The target is an archaeal peptidyl-tRNA hydrolase with the sequence: MNSADDEIKFVVVVRKDLGMGVGKIAGQVGHACSTVVWENPDRVANWFKYGNQKKAILKVQSESELIEIIKKAQAYGIITTIIRDAGKTQIEPNTMTCCGFGPDYSTKLDRLTGHLKLL

The starting design is a 63-residue minibinder with the sequence: MKEETKKLFDLAIELVEKGDDKAPAVLYRLLEESPLSEEDKERLKKLYDKWFEENQDRFTRKI

Structure prediction before any mutation:
Amino acid sequence: MNSADDEIKFVVVVRKDLGMGVGKIAGQVGHACSTVVWENPDRVANWFKYGNQKKAILKVQSESELIEIIKKAQAYGIITTIIRDAGKTQIEPNTMTCCGFGPDYSTKLDRLTGHLKLL
Amino acid sequence: MKEETKKLFDLAIELVEKGDDKAPAVLYRLLEESPLSEEDKERLKKLYDKWFEENQDRFTRKI
């Protein structure tokens, strides 16, 4: 840990190539946020207490690009929360729509996602 | 192959076969830290793909 002042954030990376409308994107991002909190209460405590629930919402243009980021996150010990659509839309059932990364220190997450553009 | 690298390679195989959550970290350490042949790098990437395909449900929610 190189800095006590490093901020804690949660990053959600969304597949822009799927053409989801803004309401669906918001719902999928919401799923990632609620899931990580529900499943990892101890790991998210500092994000709530000291991180003000800071979030960054980024985009990729393919499933393979997202999977490569997920693999790297897992190697770094960063929580990954993969969201797949249940198929209630025109998107194929079980389509990976987004993934949450962290919460974790911003410096660590930036090595993973710092090259990506904001949604 | 250096003794340390061989130990890590053997550990990676074991962790993949067990479905252990530590497999990605060991695989990544091998790929980043070792001057491996391209053949050995390909073997490690295939091990990673196997672990990922077999274990990603634990990190996935269908909604």

The site includes a target helix spanning I67 to Y76, a neighbouring strand from T80 to D85, and a second helix bearing H31 and T35. The binder's second and third helices lie against the first of these, while its C-terminal tail pairs with the target strand through backbone hydrogen bonds. All structures and binding outcomes here are computational estimates, and none has been measured. Each round applies swaps to the running best, initially the starting design.

In round 1, swapping Y to L at position 48 and F to D at position 59 seems to diminish predicted affinity sharply. Beforehand, binder Y48 rests on target K71 and hydrogen-bonds to its backbone, while binder F59 covers target Q74 and I82. The variant has no reliable pose. A carboxylate beside a nonpolar side chain is a plausible cost, as is losing the ring at 48.

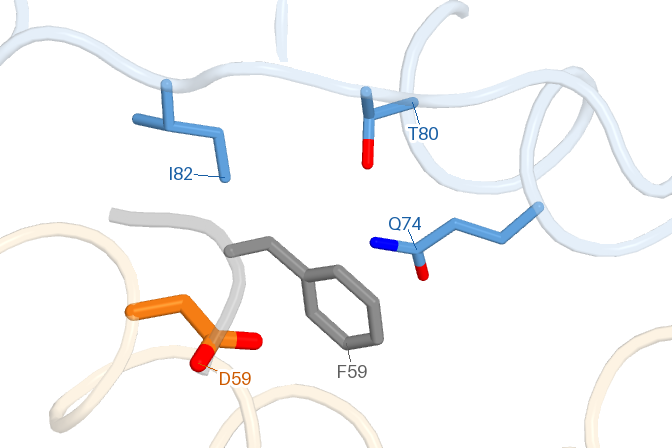
F to D at position 59, overlaid on the earlier pose, with the old side chain gray, the new one orange and target Q74, T80 and I82 blue. Here and below, any dashes link polar atoms that lie close in one sampled model; the text goes by what most predictions agree on, which may be fewer bonds.

Round 2 swaps D to E at position 49 and R to N at position 61, presumably making the binder far inferior to the running best in modelled binding. The original residues form salt bridges, binder D49 with target K71 and binder R61 with target E39. Either pairing could be disturbed, but the variant cannot be placed with confidence.

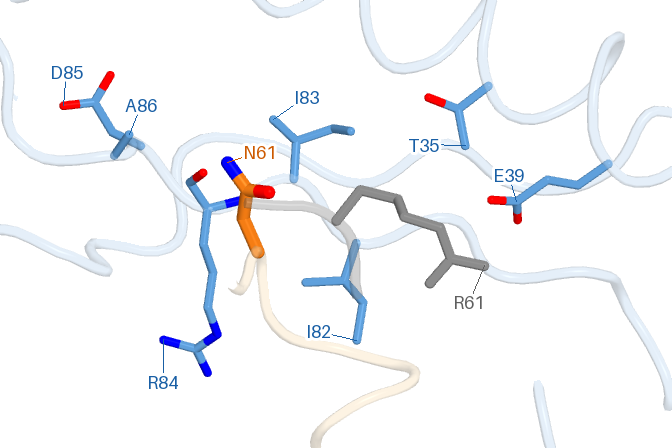
R to N at position 61, overlaid on the earlier pose near target T35, E39 and R84.

In round 3, K to L at position 62 likely leaves predicted binding neither tighter nor looser, and the swap is not kept. This tail residue exchanges contact with target N94 for R84 and A86, while binder Y28 loses touch with target K72. The gains and losses appear to balance.

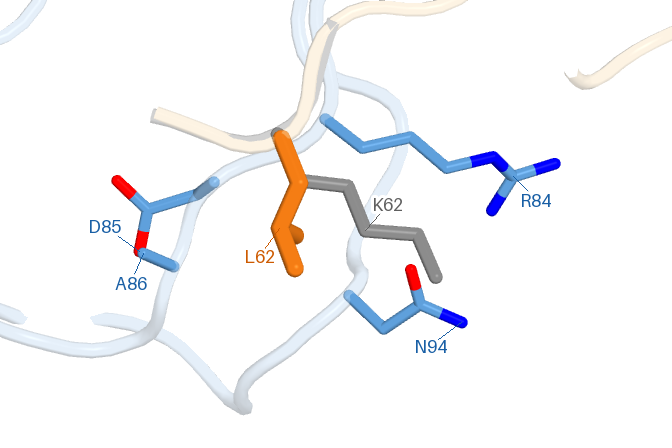
K to L at position 62, with target R84, A86 and N94.

Round 4 combines D to E at position 49 with T to I at position 60, which seems to reduce computed affinity greatly. Binder T60 originally lies against target I82 and R84, and the new contacts are uncertain. The recurrence of E49 in a poor variant suggests that a longer acid fits badly beside target K71, although that swap is not tested alone.

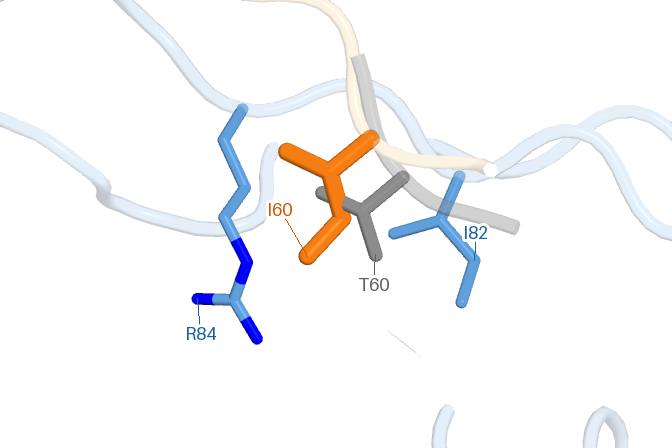
T to I at position 60, with target I82 and R84.

In round 5, Q to E at position 56 presumably makes the binder superior to the running best in predicted binding. A hydrogen bond from the third helix to target R84 becomes a salt bridge, and binder Y48 gains a hydrogen bond to target Q74. Glutamate adds a complementary charge with almost no change in shape, which probably explains the gain. E56 is carried forward.

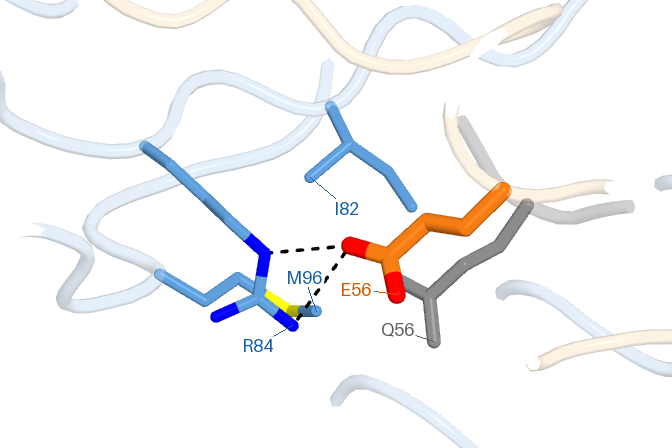
Q to E at position 56, with target I82, R84 and M96.

Round 6 swaps Y to F at position 48 and K to R at position 62, and the result is predicted to be a tighter binder. Binder F48 stays against target K71 but gives up the tyrosine's hydrogen bonds. Binder R62 settles against target R84, which the lysine only grazes. Arginines can stack despite their like charges, which may help here, though neither swap can be credited alone. Both are carried forward.

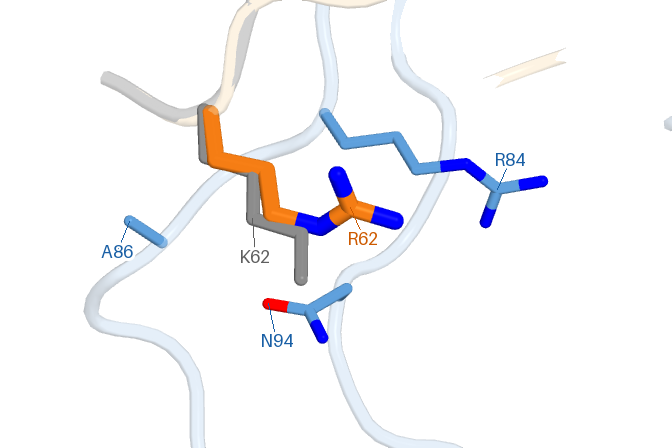
K to R at position 62, with target R84, A86 and N94.

In round 7, F to Y at position 48 with R to Q at position 62 seems to lower predicted affinity steeply. The tyrosine's hydrogen bonds return, but binder Q62 touches target A86 instead of R84. Binder P24 also loses target A75, and binder F52 loses target I82. The restored hydrogen bonds apparently do not make up for the lost packing.

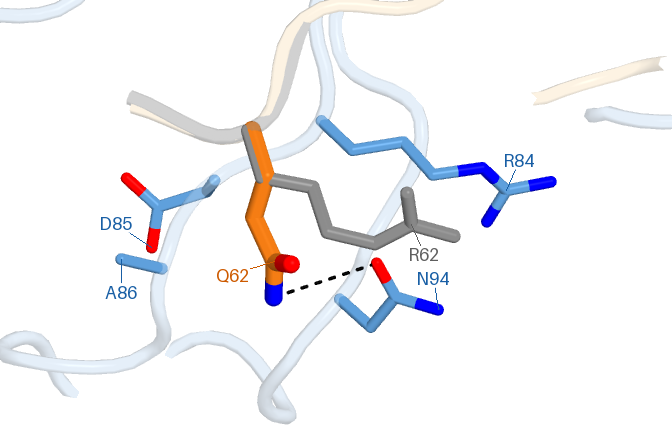
R to Q at position 62, with target R84, A86 and N94.

Round 8 pairs F to Y at position 48 with F to S at position 52, presumably leaving modelled binding far inferior to that of the running best. Binder F52 normally sits among target I67, I70, K71 and I82. No dependable pose emerges, but a small polar serine would probably leave this largely hydrophobic patch unfilled, and the tyrosine may add to the loss.

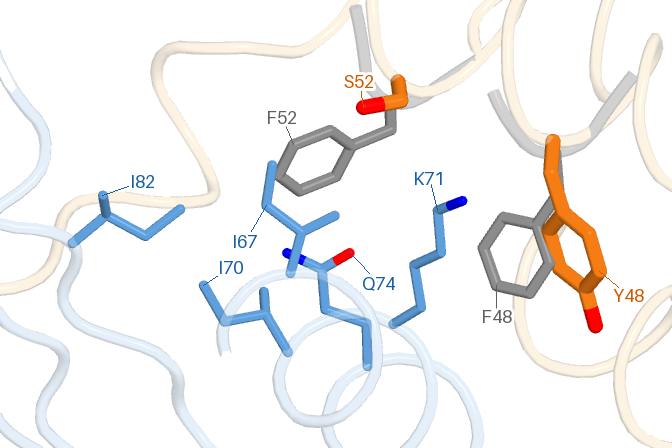
F to S at position 52 and F to Y at position 48, overlaid on the earlier pose near target I67, I70, K71 and I82.

In round 9, R to K at position 61 and I to V at position 63 likely make the binder neither tighter nor looser in the prediction, and neither is kept. Binder K61 touches target T35 without the salt bridge to E39, and binder V63 still meets target H31. Binder F59 loses its packing against target I82. The backbone hydrogen bonds at 61 and 63 persist, suggesting that strand pairing matters more than this salt bridge.

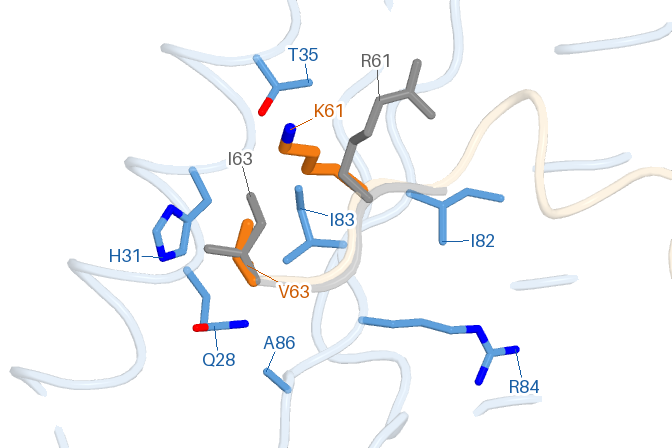
R to K at position 61 and I to V at position 63, with target H31, T35 and R84.

Round 10 swaps F to L at position 48 and I to T at position 63, which seems to diminish expected affinity severely. The variant's placement is uncertain. Leucine offers target K71 no flat ring, and threonine offers target H31 less nonpolar surface, so either could be responsible.

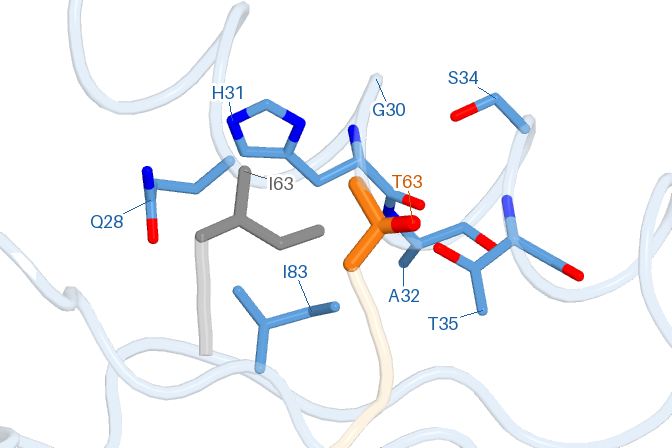
I to T at position 63, overlaid on the earlier pose near target H31, T35 and I83.

In round 11, P to M at position 24 with E to V at position 56 presumably makes the binder far inferior in computed binding. Binder P24, in the second helix, originally nestles against target Q74 and A75, where methionine may be too long. Valine cannot form the salt bridge to target R84. Without a trustworthy pose, both explanations remain tentative.

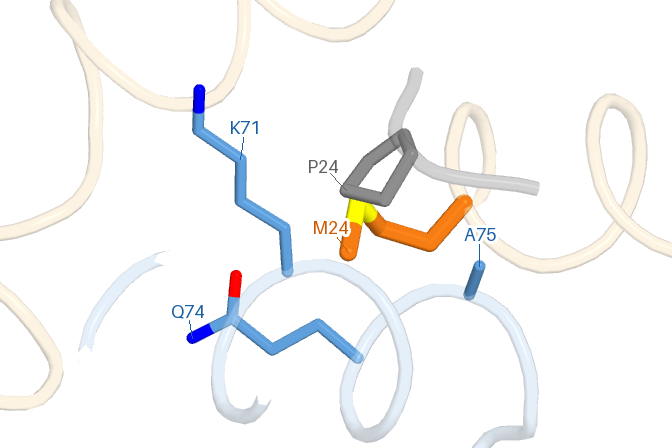
P to M at position 24, with target K71, Q74 and A75.

Round 12 swaps F to W at position 52 and is predicted to give a much looser binder. The larger ring keeps target I67 and K71, reaches M96 and hydrogen-bonds to Q74, but loses I70 and I82. Binder Y28 and W51 also part from target K72 and Q74, respectively, suggesting that the added bulk shifts the surrounding interface.

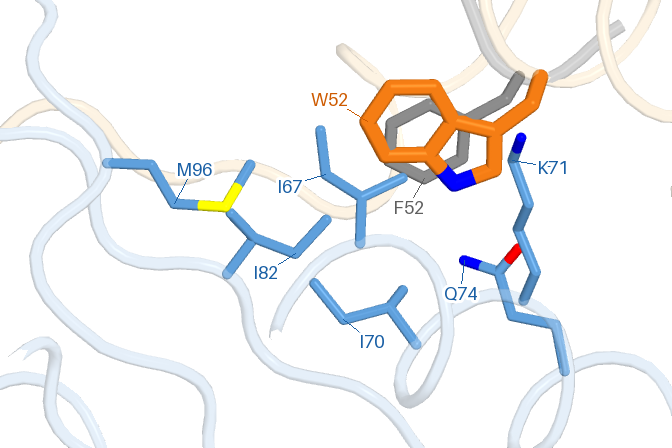
F to W at position 52, with target I67, I70, Q74, I82 and M96.

In round 13, F to Y at position 52 seems to cut predicted affinity sharply. The ring again retains target I67 and K71 while losing I70 and I82. A hydrogen bond from binder Y28 to target Y76 and contact between binder R61 and target T35 do not compensate. The hydroxyl probably keeps the ring from seating among the isoleucines.

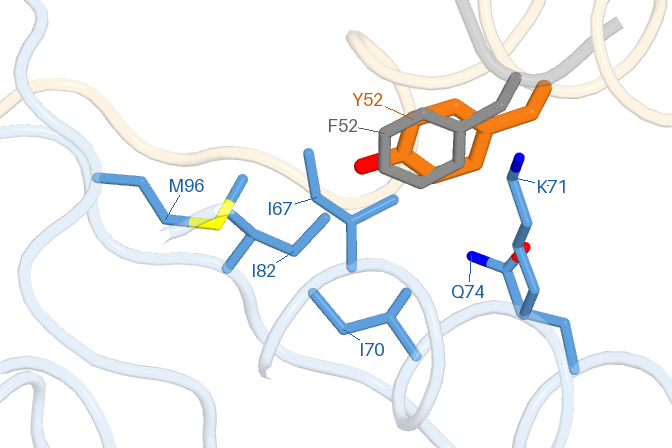
F to Y at position 52, with target I67, I70, K71 and I82.

Round 14 swaps D to R at position 49 and F to S at position 59, presumably making modelled binding far inferior. The new contacts cannot be assigned reliably. Arginine would put a positive charge where target K71 has an acidic partner, and serine would remove the ring lying on target I82, so both may contribute.

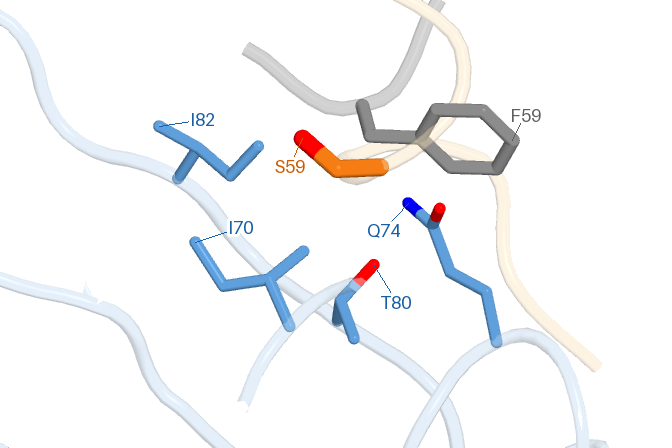
F to S at position 59, overlaid on the earlier pose near target Q74, T80 and I82.

In round 15, F to L at position 52 likely makes predicted binding much looser. This swap alone leaves the binder without a well-defined pose. Hydrophobicity therefore appears insufficient, and spanning target I67, I70, K71 and I82 may require the reach and flatness of a phenyl ring.

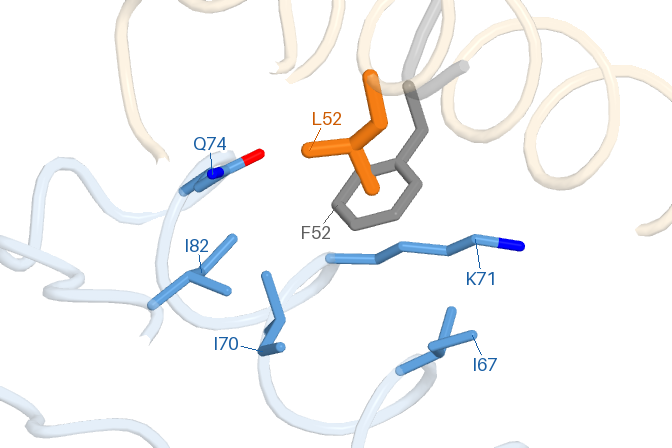
F to L at position 52, with target I67, I70, K71 and I82.

Round 16 swaps Y to M at position 28 and R to I at position 61, which seems to enhance predicted affinity. Binder M28, in the second helix, keeps target K72 and A75 but releases Y76. Binder I61 trades the salt bridge with target E39 for contact with T35 and retains its backbone pairing. A β-branched residue suits a strand and may steady the tail, although the methionine's share is unknown. Both swaps are carried forward.

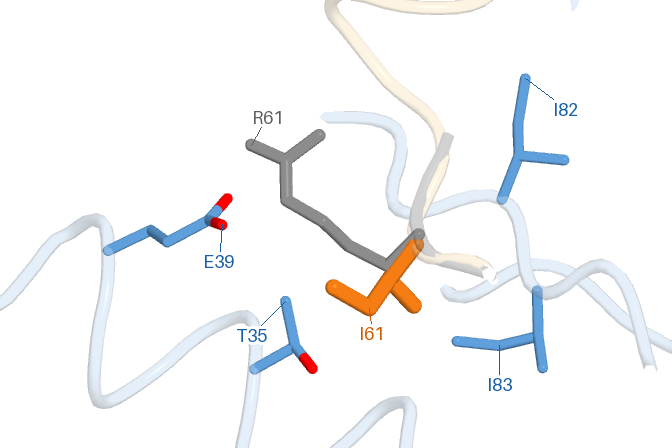
R to I at position 61, with target T35, E39, I82 and I83.

In round 17, D to N at position 21 and P to R at position 35 presumably leave the binder on par with the running best in computed binding. Both are binder loop positions with no lasting target contact before or after, and neither swap is kept.

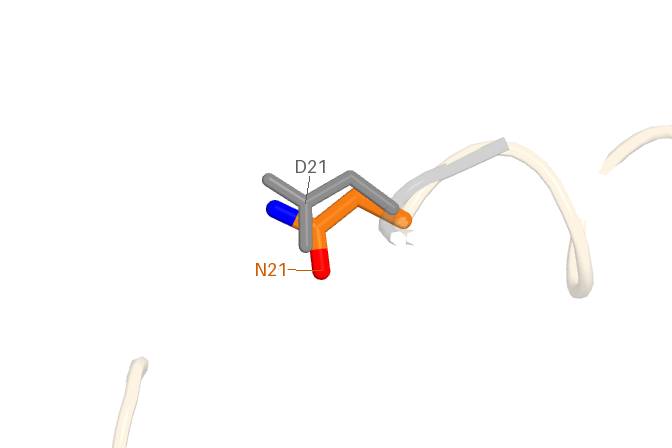
D to N at position 21, with no target residue close enough to show.

Round 18 swaps I to V at position 13 and E to K at position 53, with binding expected to be neither tighter nor looser. These positions, in the binder's first and third helices, do not engage the target consistently in either form. The running best is unchanged.

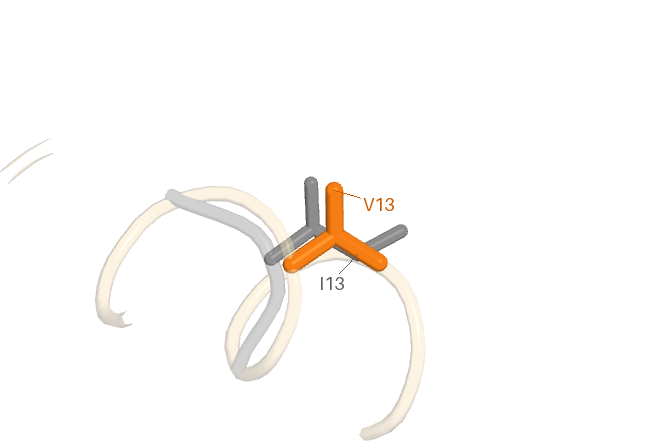
I to V at position 13, with no target residue close enough to show.

In round 19, A to F at position 25 with I to H at position 63 seems to diminish predicted affinity greatly. Binder residue 25 only brushes target A75 in either form. Binder H63 still meets target H31, but its backbone hydrogen bond moves from target R84 to A86. The tail may be shifting, though these modest changes do not clearly explain so large a loss.

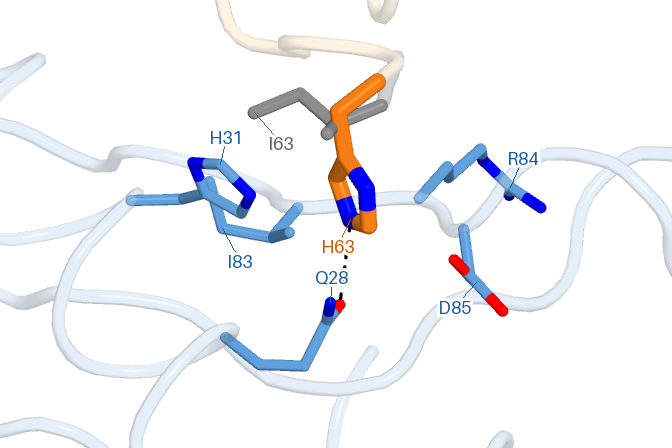
I to H at position 63, with target H31, I83 and R84.

The best design overall comes from round 16 and is predicted to bind far better than the start. It carries M28, F48, E56, I61 and R62 in the sequence: MKEETKKLFDLAIELVEKGDDKAPAVLMRLLEESPLSEEDKERLKKLFDKWFEENEDRFTIRI

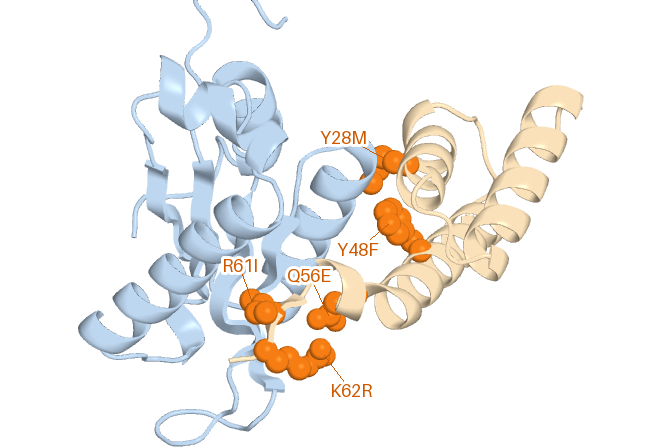
The final complex, with the target pale blue, the binder pale orange and side chains that differ from the start as orange spheres.

For this target, the predictions most clearly favor phenylalanine at binder position 52, against target I67, I70, K71 and I82. Tryptophan, tyrosine and leucine are each strongly disfavored there. Around this nonpolar centre, they favor glutamate at 56 to pair with target R84. On the weaker evidence of combined swaps, they also favor aspartate at 49 and phenylalanine at 48 beside target K71, phenylalanine at 59 over target I82, and proline at 24 and methionine at 28 near target A75.

In the tail, the predictions favor intact backbone pairing with target I82 and R84, with threonine at 60, isoleucine at 61 facing target T35, arginine at 62 alongside target R84, and isoleucine or valine at 63 against target H31. They argue against replacing interface rings with small polar residues, altering the acids that face target K71 and R84, or ending the tail with a polar side chain.